Sequence changes in a minibinder designed against NADH dehydrogenase [ubiquinone] 1 beta subcomplex subunit 7

The target was eukaryotic NADH dehydrogenase [ubiquinone] 1 beta subcomplex subunit 7, an accessory subunit of mitochondrial complex I. The site comprised a helical surface of mixed charged and nonpolar character and an adjoining hydrophobic loop.

Target sequence: MGGGHYDAPRVPSRQEMVDAKLPLHYRDTCAGLLIPLNECRRSTLYLPWKCQDLRHAYEKCQYEEWKTRVELLKNKE

Starting binder, 82 residues: QSFIEFIEKYLKHIIKYFKEYQMYKKLLEIIEKKLKEKDDDDDDEIEILEFLKFMIKKKIEEMEEVLRKNKETFIKLIEEHQ

This is the structural model for those sequences.
Amino acid sequence: MGGGHYDAPRVPSRQEMVDAKLPLHYRDTCAGLLIPLNECRRSTLYLPWKCQDLRHAYEKCQYEEWKTRVELLKNKE
Amino acid sequence: QSFIEFIEKYLKHIIKYFKEYQMYKKLLEIIEKKLKEKDDDDDDEIEILEFLKFMIKKKIEEMEEVLRKNKETFIKLIEEHQ
């Protein structure tokens, strides 16, 4: 189900990332999903069955970013 | 039996999470081995693999923090049940 349709998350401002205390290496185009994921995890005591929808959305964003990087490299020729 | 049901649910999910973590650790080993085998002439492939390595290392770090925090939560909940 290729779907092709993927709506990237809103990219938070630098200040939003600072306020969330996000480490520098997590400040990428998927940070808009990571910040609420981290909030969900803390509020649910890191129970393993909690926050799965947010976790999966974040993981999909990370996968799509890698795919985009690969496509850009394949097409630069 | 609600305590037993809680333990079963917890173990089911944490075992699955730990297996995913082990998969990422193995994948990192594979990527690092491939990077050692590459010549400089494969610059595009090297760039892709380096980016993937960076993403996998980030994922491993995230999963290790989740596992650590989850262990802390589990211990507290078990202690409170007594």
């Amino acid at each position: 189900m290729g779907g092709g349709h993927y709506d990237a998350p809103r990219v938070p401002s630098r200040q939003e990332m600072v306020d969330a205390k996000l480490p520098l290496h997590y400040r990428d185009t998927c940070a808009g999903l990571l910040i609420p994921l981290n909030e969900c995890r803390r509020s649910t005591l890191y129970l393993p069955w909690k926050c799965q929808d947010l976790r999966h959305a974040y993981e999909k964003c990370q996968y799509e970013e890698w795919k985009t990087r690969v496509e850009l490299l394949k097409n630069k020729e | 039996q609600s305590f037993i049901e809680f333990i079963e649910k917890y173990l089911k999910h944490i075992i699955k999470y730990f297996k995913e973590y082990q998969m990422y650790k193995k994948l990192l080993e594979i990527i690092e081995k491939k990077l050692k085998e590459k010549d400089d002439d494969d610059d595009d492939e090297i760039e892709i693999l380096e980016f993937l390595k960076f993403m996998i290392k980030k994922k491993i770090e995230e999963m290790e923090e989740v596992l650590r925090k989850n262990k802390e939560t589990f211990i507290k909940l078990i202690e409170e049940h007594q």

In the starting model, binder helix 1 lay against target Pro48 and Trp49 in the loop and extended to target Arg55. Binder helix 2 ran from the target's Trp66, Val70 and Leu73, past its His25, Tyr26 and Arg41, to its Leu45 and Tyr46. All structures and effects were computed, and none was measured in the laboratory. Each variant was made from the best design so far, initially the starting binder, and all changes refer to binder positions.

1. With E62I+T73M in place, the target was predicted to be engaged less well than by the starting binder. In helix 2, binder Glu62 had formed a salt bridge with target Arg41, whereas isoleucine rested against target Tyr26 and Tyr58. Binder Met73 still touched target Leu45 but lacked the threonine's hydrogen bond to its backbone. Binder Lys58 also lost its hydrogen bonds to target His25 and Tyr26. The added nonpolar contact apparently did not repay the polar losses.

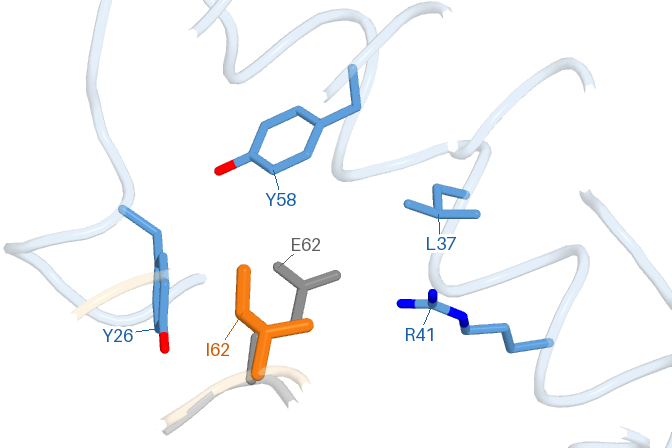
E62I near target Tyr26, Leu37, Arg41 and Tyr58, with the old side chain in gray, the new one in orange and target residues in blue. In every panel, a dashed line is a polar contact in that particular model; the text follows the consensus of the predictions, so the two can differ.

2. Owing to E47R+I48V+E61R, the modelled complex weakened. Binder Ile48 had spanned target Trp66, Val70 and Leu73, but the shorter valine reached only Val70, and binder Arg47 largely withdrew from target Leu73. Binder Arg61 kept the glutamate's hydrogen bond to target His25 but not that to Tyr26. Either thinner coverage of the hydrophobic patch or the lost bond could have contributed.

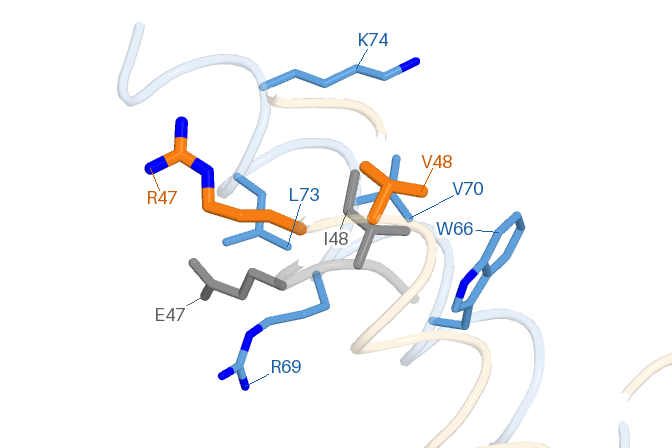
I48V and E47R beside target Trp66, Arg69, Val70, Leu73 and Lys74.

3. The complex between the target and the F6M+E20Q+L52F variant was predicted to be less tight than that of the best design so far. In helix 1, binder Met6 lost the phenylalanine's contact with target Trp49, and neutral Gln20 could not maintain the salt bridge to target Arg55. Binder Phe52 met target Trp66 as leucine had, so the helix 1 losses seemed the likelier cause.

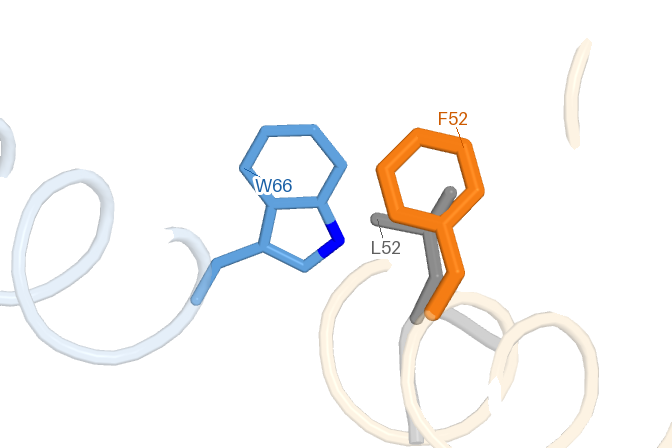
L52F beside target Trp66.

4. In silico, M55L+E61Y+K69R lowered the predicted affinity. Binder Leu55 retained contact with target Trp66 but lacked methionine's reach to target Gln62. Binder Tyr61 only grazed target His25 and Tyr26, to which the glutamate had been hydrogen-bonded, suggesting that a carboxylate suited these donors better than a bulky ring. Binder Arg69 lay against target Tyr46 much as lysine had.

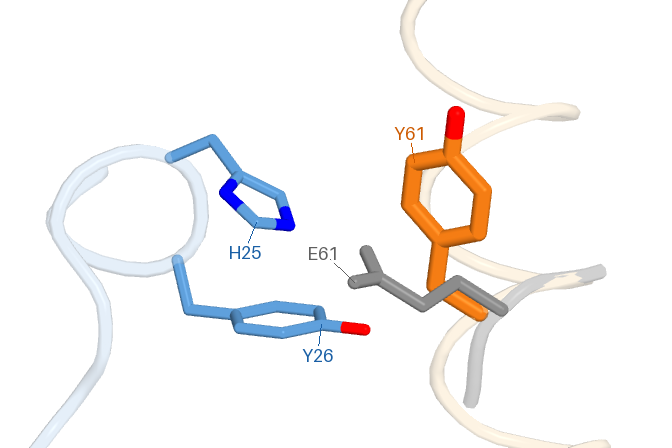
E61Y with target His25 and Tyr26.

5. With K9Q+F51H+E62F, the binder was expected to bind far less tightly. Binder Gln9 stayed on target Trp49, and binder His51 on target Trp66 and Arg69. Binder Phe62 exchanged the salt bridge for packing against target Leu34, Leu37 and Arg41. The missing charge pair may have mattered, as may the more polar ring at binder position 51, but the effects were not separated.

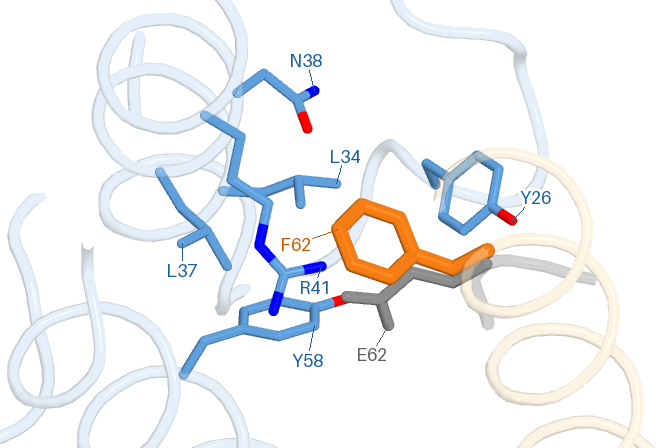
E62F among target Tyr26, Leu34, Leu37, Arg41 and Tyr58.

6. With Y17N+F51L in place, the target was predicted to be engaged about as well as by the best design so far. Binder Asn17 gave up the tyrosine's contact with target Arg55, and binder Leu51 touched target Arg69 but no longer Trp66. Neither binder ring therefore appeared essential, although the changes were not carried forward.

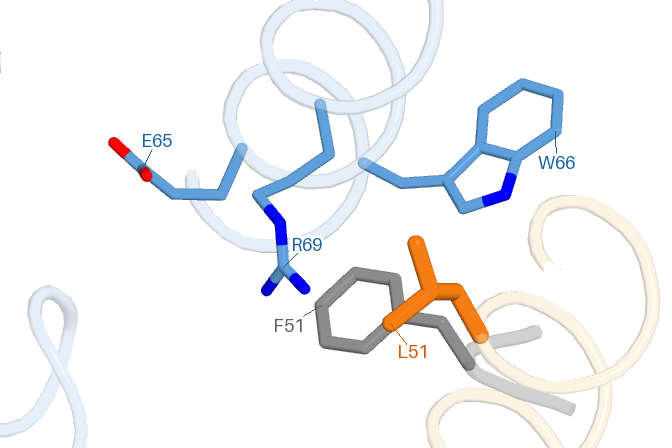
F51L near target Glu65, Trp66 and Arg69.

7. After Y10F+K58W+E62F, the modelled complex stayed about as strong as before. The binder shifted, and its Phe10 met target Leu47 in place of Pro48 and Trp49. Binder Trp58 and Phe62 together covered a surface including target Tyr26, Leu37 and Tyr58, while salt bridges to target Asp28, Arg41 and Arg55 disappeared. Broad aromatic packing in the altered pose plausibly offset those losses. The variant was not retained.

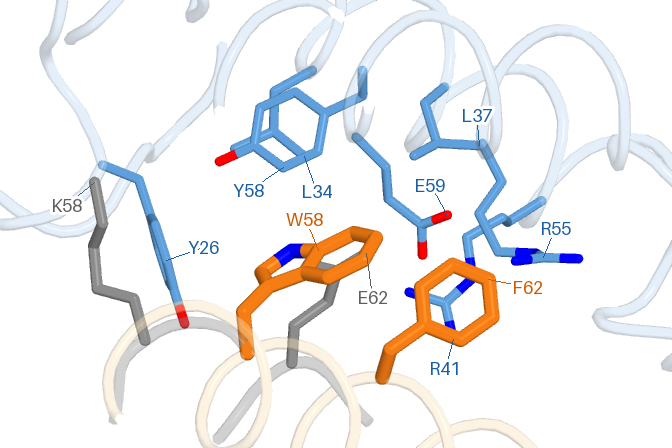
K58W and E62F among target Tyr26, Leu37, Arg41, Arg55, Tyr58 and Glu59.

8. The complex between the target and the L52Y+N70D variant was computed to be far looser than that of the best design so far. Binder Asn70 had hydrogen-bonded to the backbone of target Tyr46, whereas aspartate scarcely reached the loop. An amide can donate a hydrogen bond and a carboxylate cannot, which may explain the lost contact. Binder position 52 also moved from target Trp66 to Val70, so the decline could not be assigned to one change.

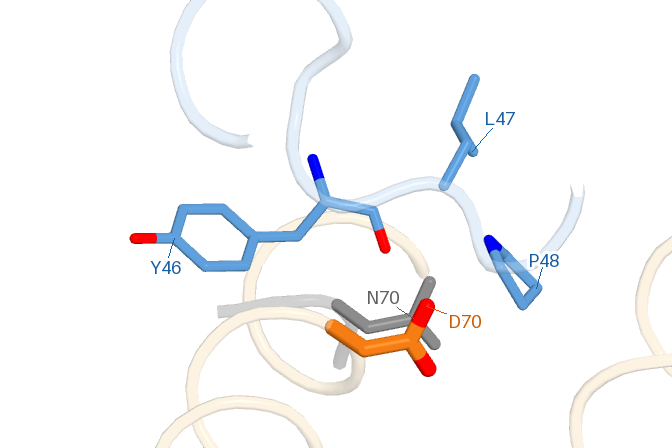
N70D beside target Tyr46, Leu47 and Pro48.

9. In silico, M55L+K58Y sharply lowered the expected affinity. The binder could not be placed reliably, leaving its new contacts unknown. Binder Lys58 had combined a salt bridge to target Asp28 with packing and hydrogen bonds at target His25 and Tyr26, and binder Met55 had spanned target Gln62 and Trp66. Disturbing both on adjacent helical turns may have undermined the centre of the interface.

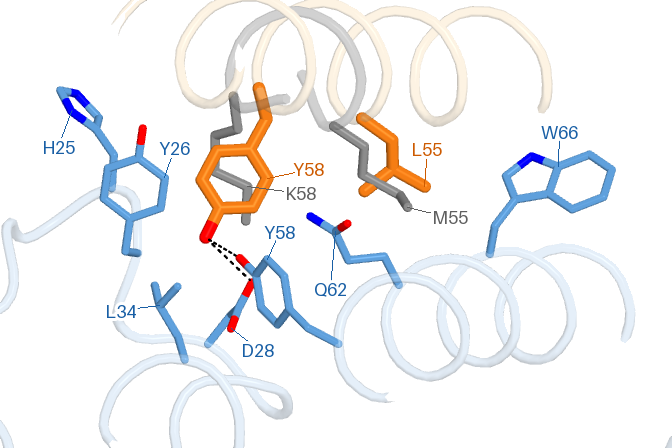
K58Y and M55L with target His25, Tyr26, Asp28, Gln62 and Trp66.

10. With H13N+L52M+T73V, the binder was expected to bind less tightly. Binder Asn13 remained against target Pro48 and Trp49, and binder Met52 against target Trp66. Binder Val73, similar in shape to threonine but without a hydroxyl, touched target Leu45 without bonding to its backbone. That bond was the clearest loss, though it was not tested alone.

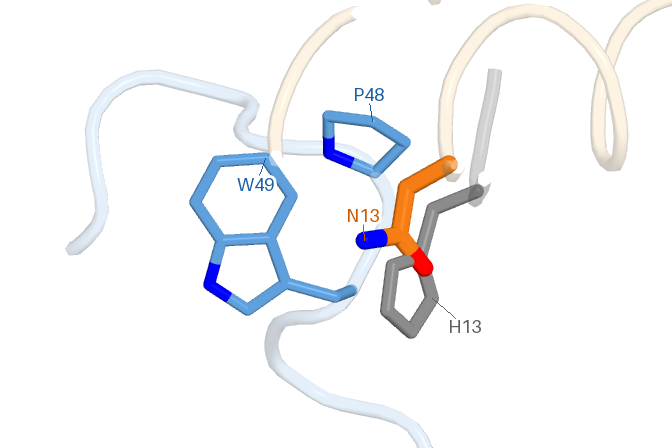
H13N beside target Pro48 and Trp49.

11. With Y10W+E62W+N70H in place, predicted engagement of the target was far worse than for the best design so far. No dependable arrangement of the complex emerged. The original side chains had contacted target Pro48 and Trp49, paired with target Arg41 and bonded to the backbone of target Tyr46, respectively. Every replacement was larger, so crowding was one possible cause.

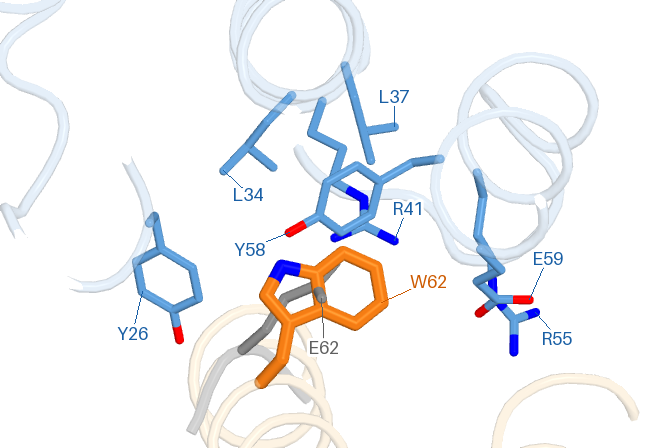
E62W with target Tyr26, Leu34, Leu37, Arg41, Arg55 and Tyr58.

12. Owing to H13R+K69M, the modelled complex weakened greatly, and the binder's position became uncertain. Binder His13 had rested against target Pro48 and Trp49, and binder Lys69 against target Tyr46, so the changes affected the hold of both helices on the same loop. No reliable new contacts were available to explain the result.

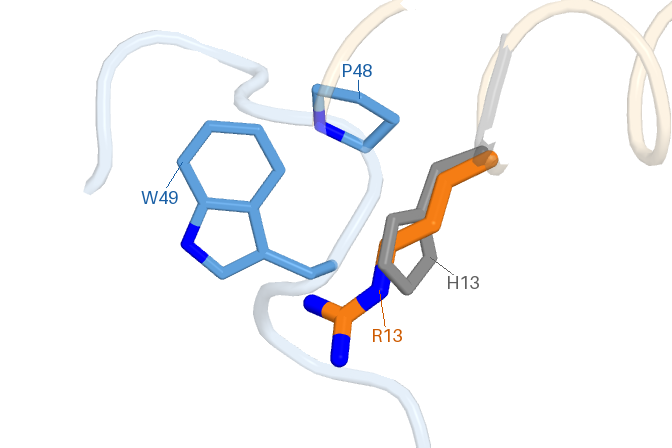
H13R near target Pro48 and Trp49, with the variant laid onto the earlier design's pose.

13. The complex between the target and the E20Q+F54V variant was predicted to be less tight than that of the best design so far. Binder Gln20 again lost the salt bridge to target Arg55, and binder Tyr17 also left that arginine. Binder Val54 failed to keep the phenylalanine's contact with target His25. Together with variant 3, this suggested a preference for an acid at binder position 20.

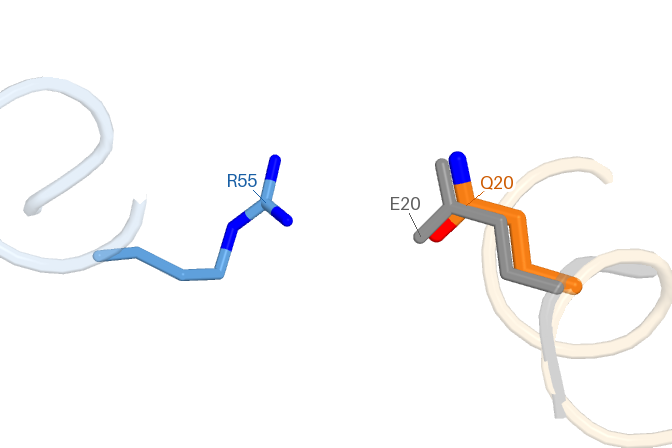
E20Q beside target Arg55.

14. In silico, F6T+F54Q reduced the predicted affinity. Binder Phe6 and Phe54 had lain against target Trp49 and His25, respectively, and neither polar replacement made a lasting contact. Binder Tyr10 also lost touch with target Pro48. Large nonpolar rings seemed better matched to these flat target side chains.

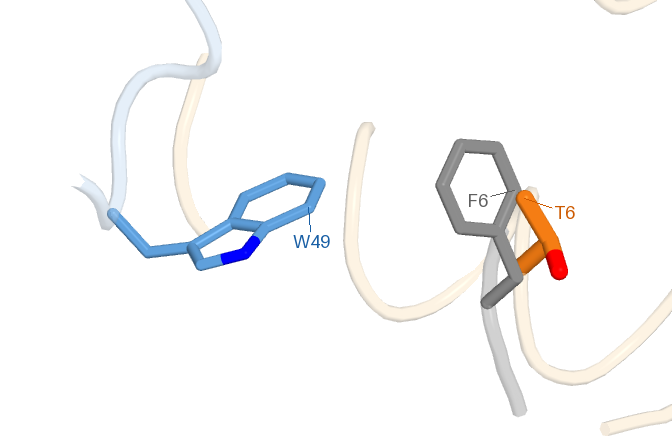
F6T beside target Trp49.

15. With K58M+V66N+K69L, the binder was expected to bind much less tightly. Binder Met58 preserved the packing against target His25 and Tyr26 but lost the salt bridge to target Asp28 and the hydrogen bond to the His25 backbone. Binder Asn66 touched target Arg41 but no longer Tyr46, which binder Leu69 still contacted. Loss of the charge at binder position 58, without the wider packing tryptophan had offered, was a plausible contributor.

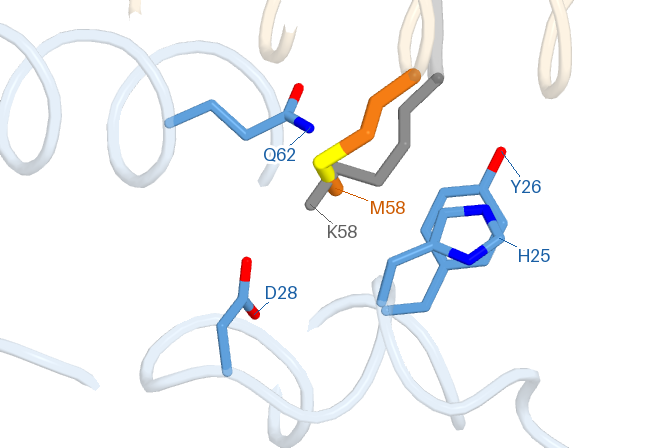
K58M among target His25, Tyr26, Asp28 and Gln62.

16. With Y10H+L52E in place, the target was predicted to be engaged better, and this variant became the best design so far. Binder His10 lay against target Pro48 and Trp49, and binder Glu52 against target Trp66, just as their predecessors had. Elsewhere, binder Lys58 traded its hydrogen bond to the target His25 backbone for one to target Gln62, and binder Glu62 gained a backbone hydrogen bond with target Tyr26. These small rearrangements did not clearly explain the gain.

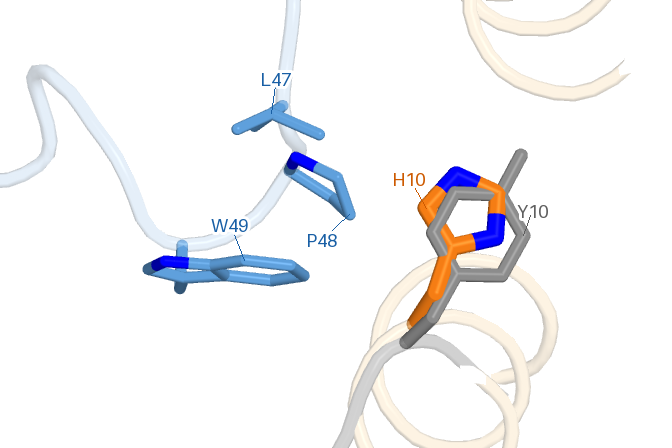
Y10H beside target Leu47, Pro48 and Trp49.

17. After I14F+D44L+I78V, the modelled complex remained about as strong as that of variant 16, which was kept. Binder Leu44 replaced the aspartate's salt bridge to target Lys76 with packing against target Leu73 and Lys74, perhaps an even trade. Binder position 14 only brushed target Pro48 with either side chain, and position 78 stayed out of steady contact.

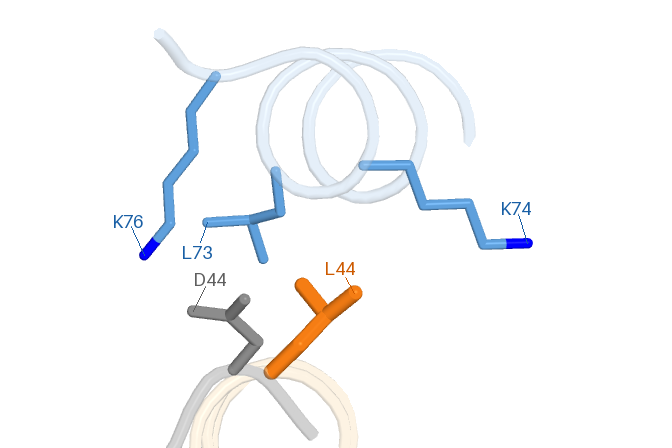
D44L near target Leu73, Lys74 and Lys76.

18. The complex between the target and the F51L+M55Y+E79K variant was predicted to be tighter than that of variant 16, and the changes were carried forward. Binder Met55 had by then touched only target Gln62, whereas tyrosine also reached target Trp66 and Arg69 and hydrogen-bonded to the latter. Binder Leu51 kept the phenylalanine's partners and added target Val70 and Leu73. Binder position 79 made no steady contact before or after. Since F51L had brought no gain alongside Y17N, leucine and tyrosine may have fitted this patch as a pair.

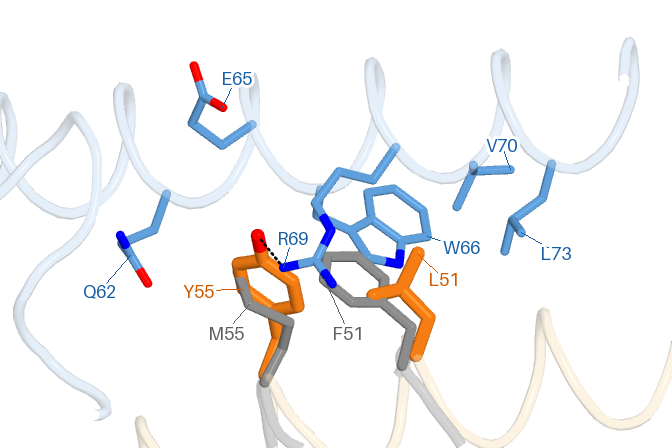
F51L and M55Y with target Gln62, Trp66, Arg69, Val70 and Leu73.

19. In silico, Y55T+K59H+T73M greatly lowered the expected affinity relative to variant 18. Binder Thr55 lost the tyrosine's packing and hydrogen bond, and binder Leu51 drew away from target Val70 and Leu73, consistent with coupling between these positions. Binder His59 touched target Glu59 without the lysine's salt bridge, and binder Met73 again lacked the bond to the target Leu45 backbone. The losses thus extended along much of helix 2.

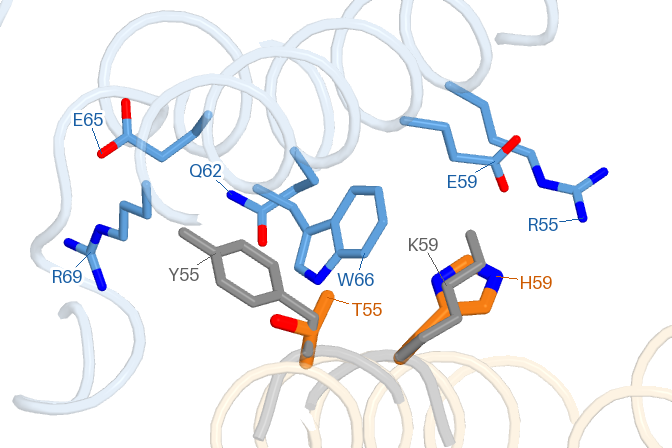
Y55T and K59H among target Arg55, Glu59, Gln62, Trp66 and Arg69.

The best design overall was variant 18, which carried Y10H+F51L+L52E+M55Y+E79K. Its interface was modelled with confidence, and it was predicted to bind far better than the starting binder.

Final sequence: QSFIEFIEKHLKHIIKYFKEYQMYKKLLEIIEKKLKEKDDDDDDEIEILELEKFYIKKKIEEMEEVLRKNKETFIKLIKEHQ

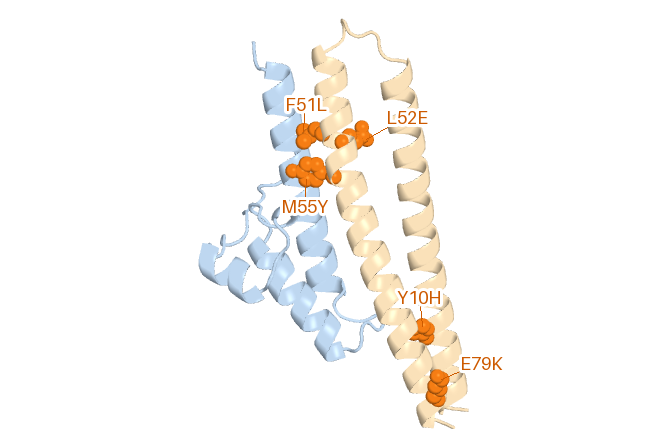
The whole final complex, with the target in pale blue, the binder in pale orange and side chains that differ from the start as orange spheres.

The predictions favored a binder that covered the target's nonpolar patches while keeping the polar contacts between them, although no change was tested alone. At the target's Trp66, Arg69, Val70 and Leu73, they favored leucine at binder position 51 beside tyrosine at 55, which supplied both a ring and a hydrogen bond, with isoleucine retained at 48. At target Pro48 and Trp49, they favored rings on helix 1, namely binder Phe6, His10 and His13. Along the same loop, binder Asn70 and Thr73 provided small polar groups for the target backbone, and binder Lys69 lay against target Tyr46.

In the centre, the predictions favored complementary charges: binder Glu20 and Glu62 opposite target Arg55 and Arg41, and binder Lys58 and Lys59 opposite target Asp28 and Glu59. Binder Phe54 covered target His25, and binder Glu61 bonded to that histidine and to target Tyr26. Variants that shrank the side chains at binder positions 6, 48, 54 or 55, or removed the hydrogen bonds from 70 or 73, were disfavored. Replacing salt bridges with hydrophobic bulk at best left the predicted affinity unchanged and more often reduced it.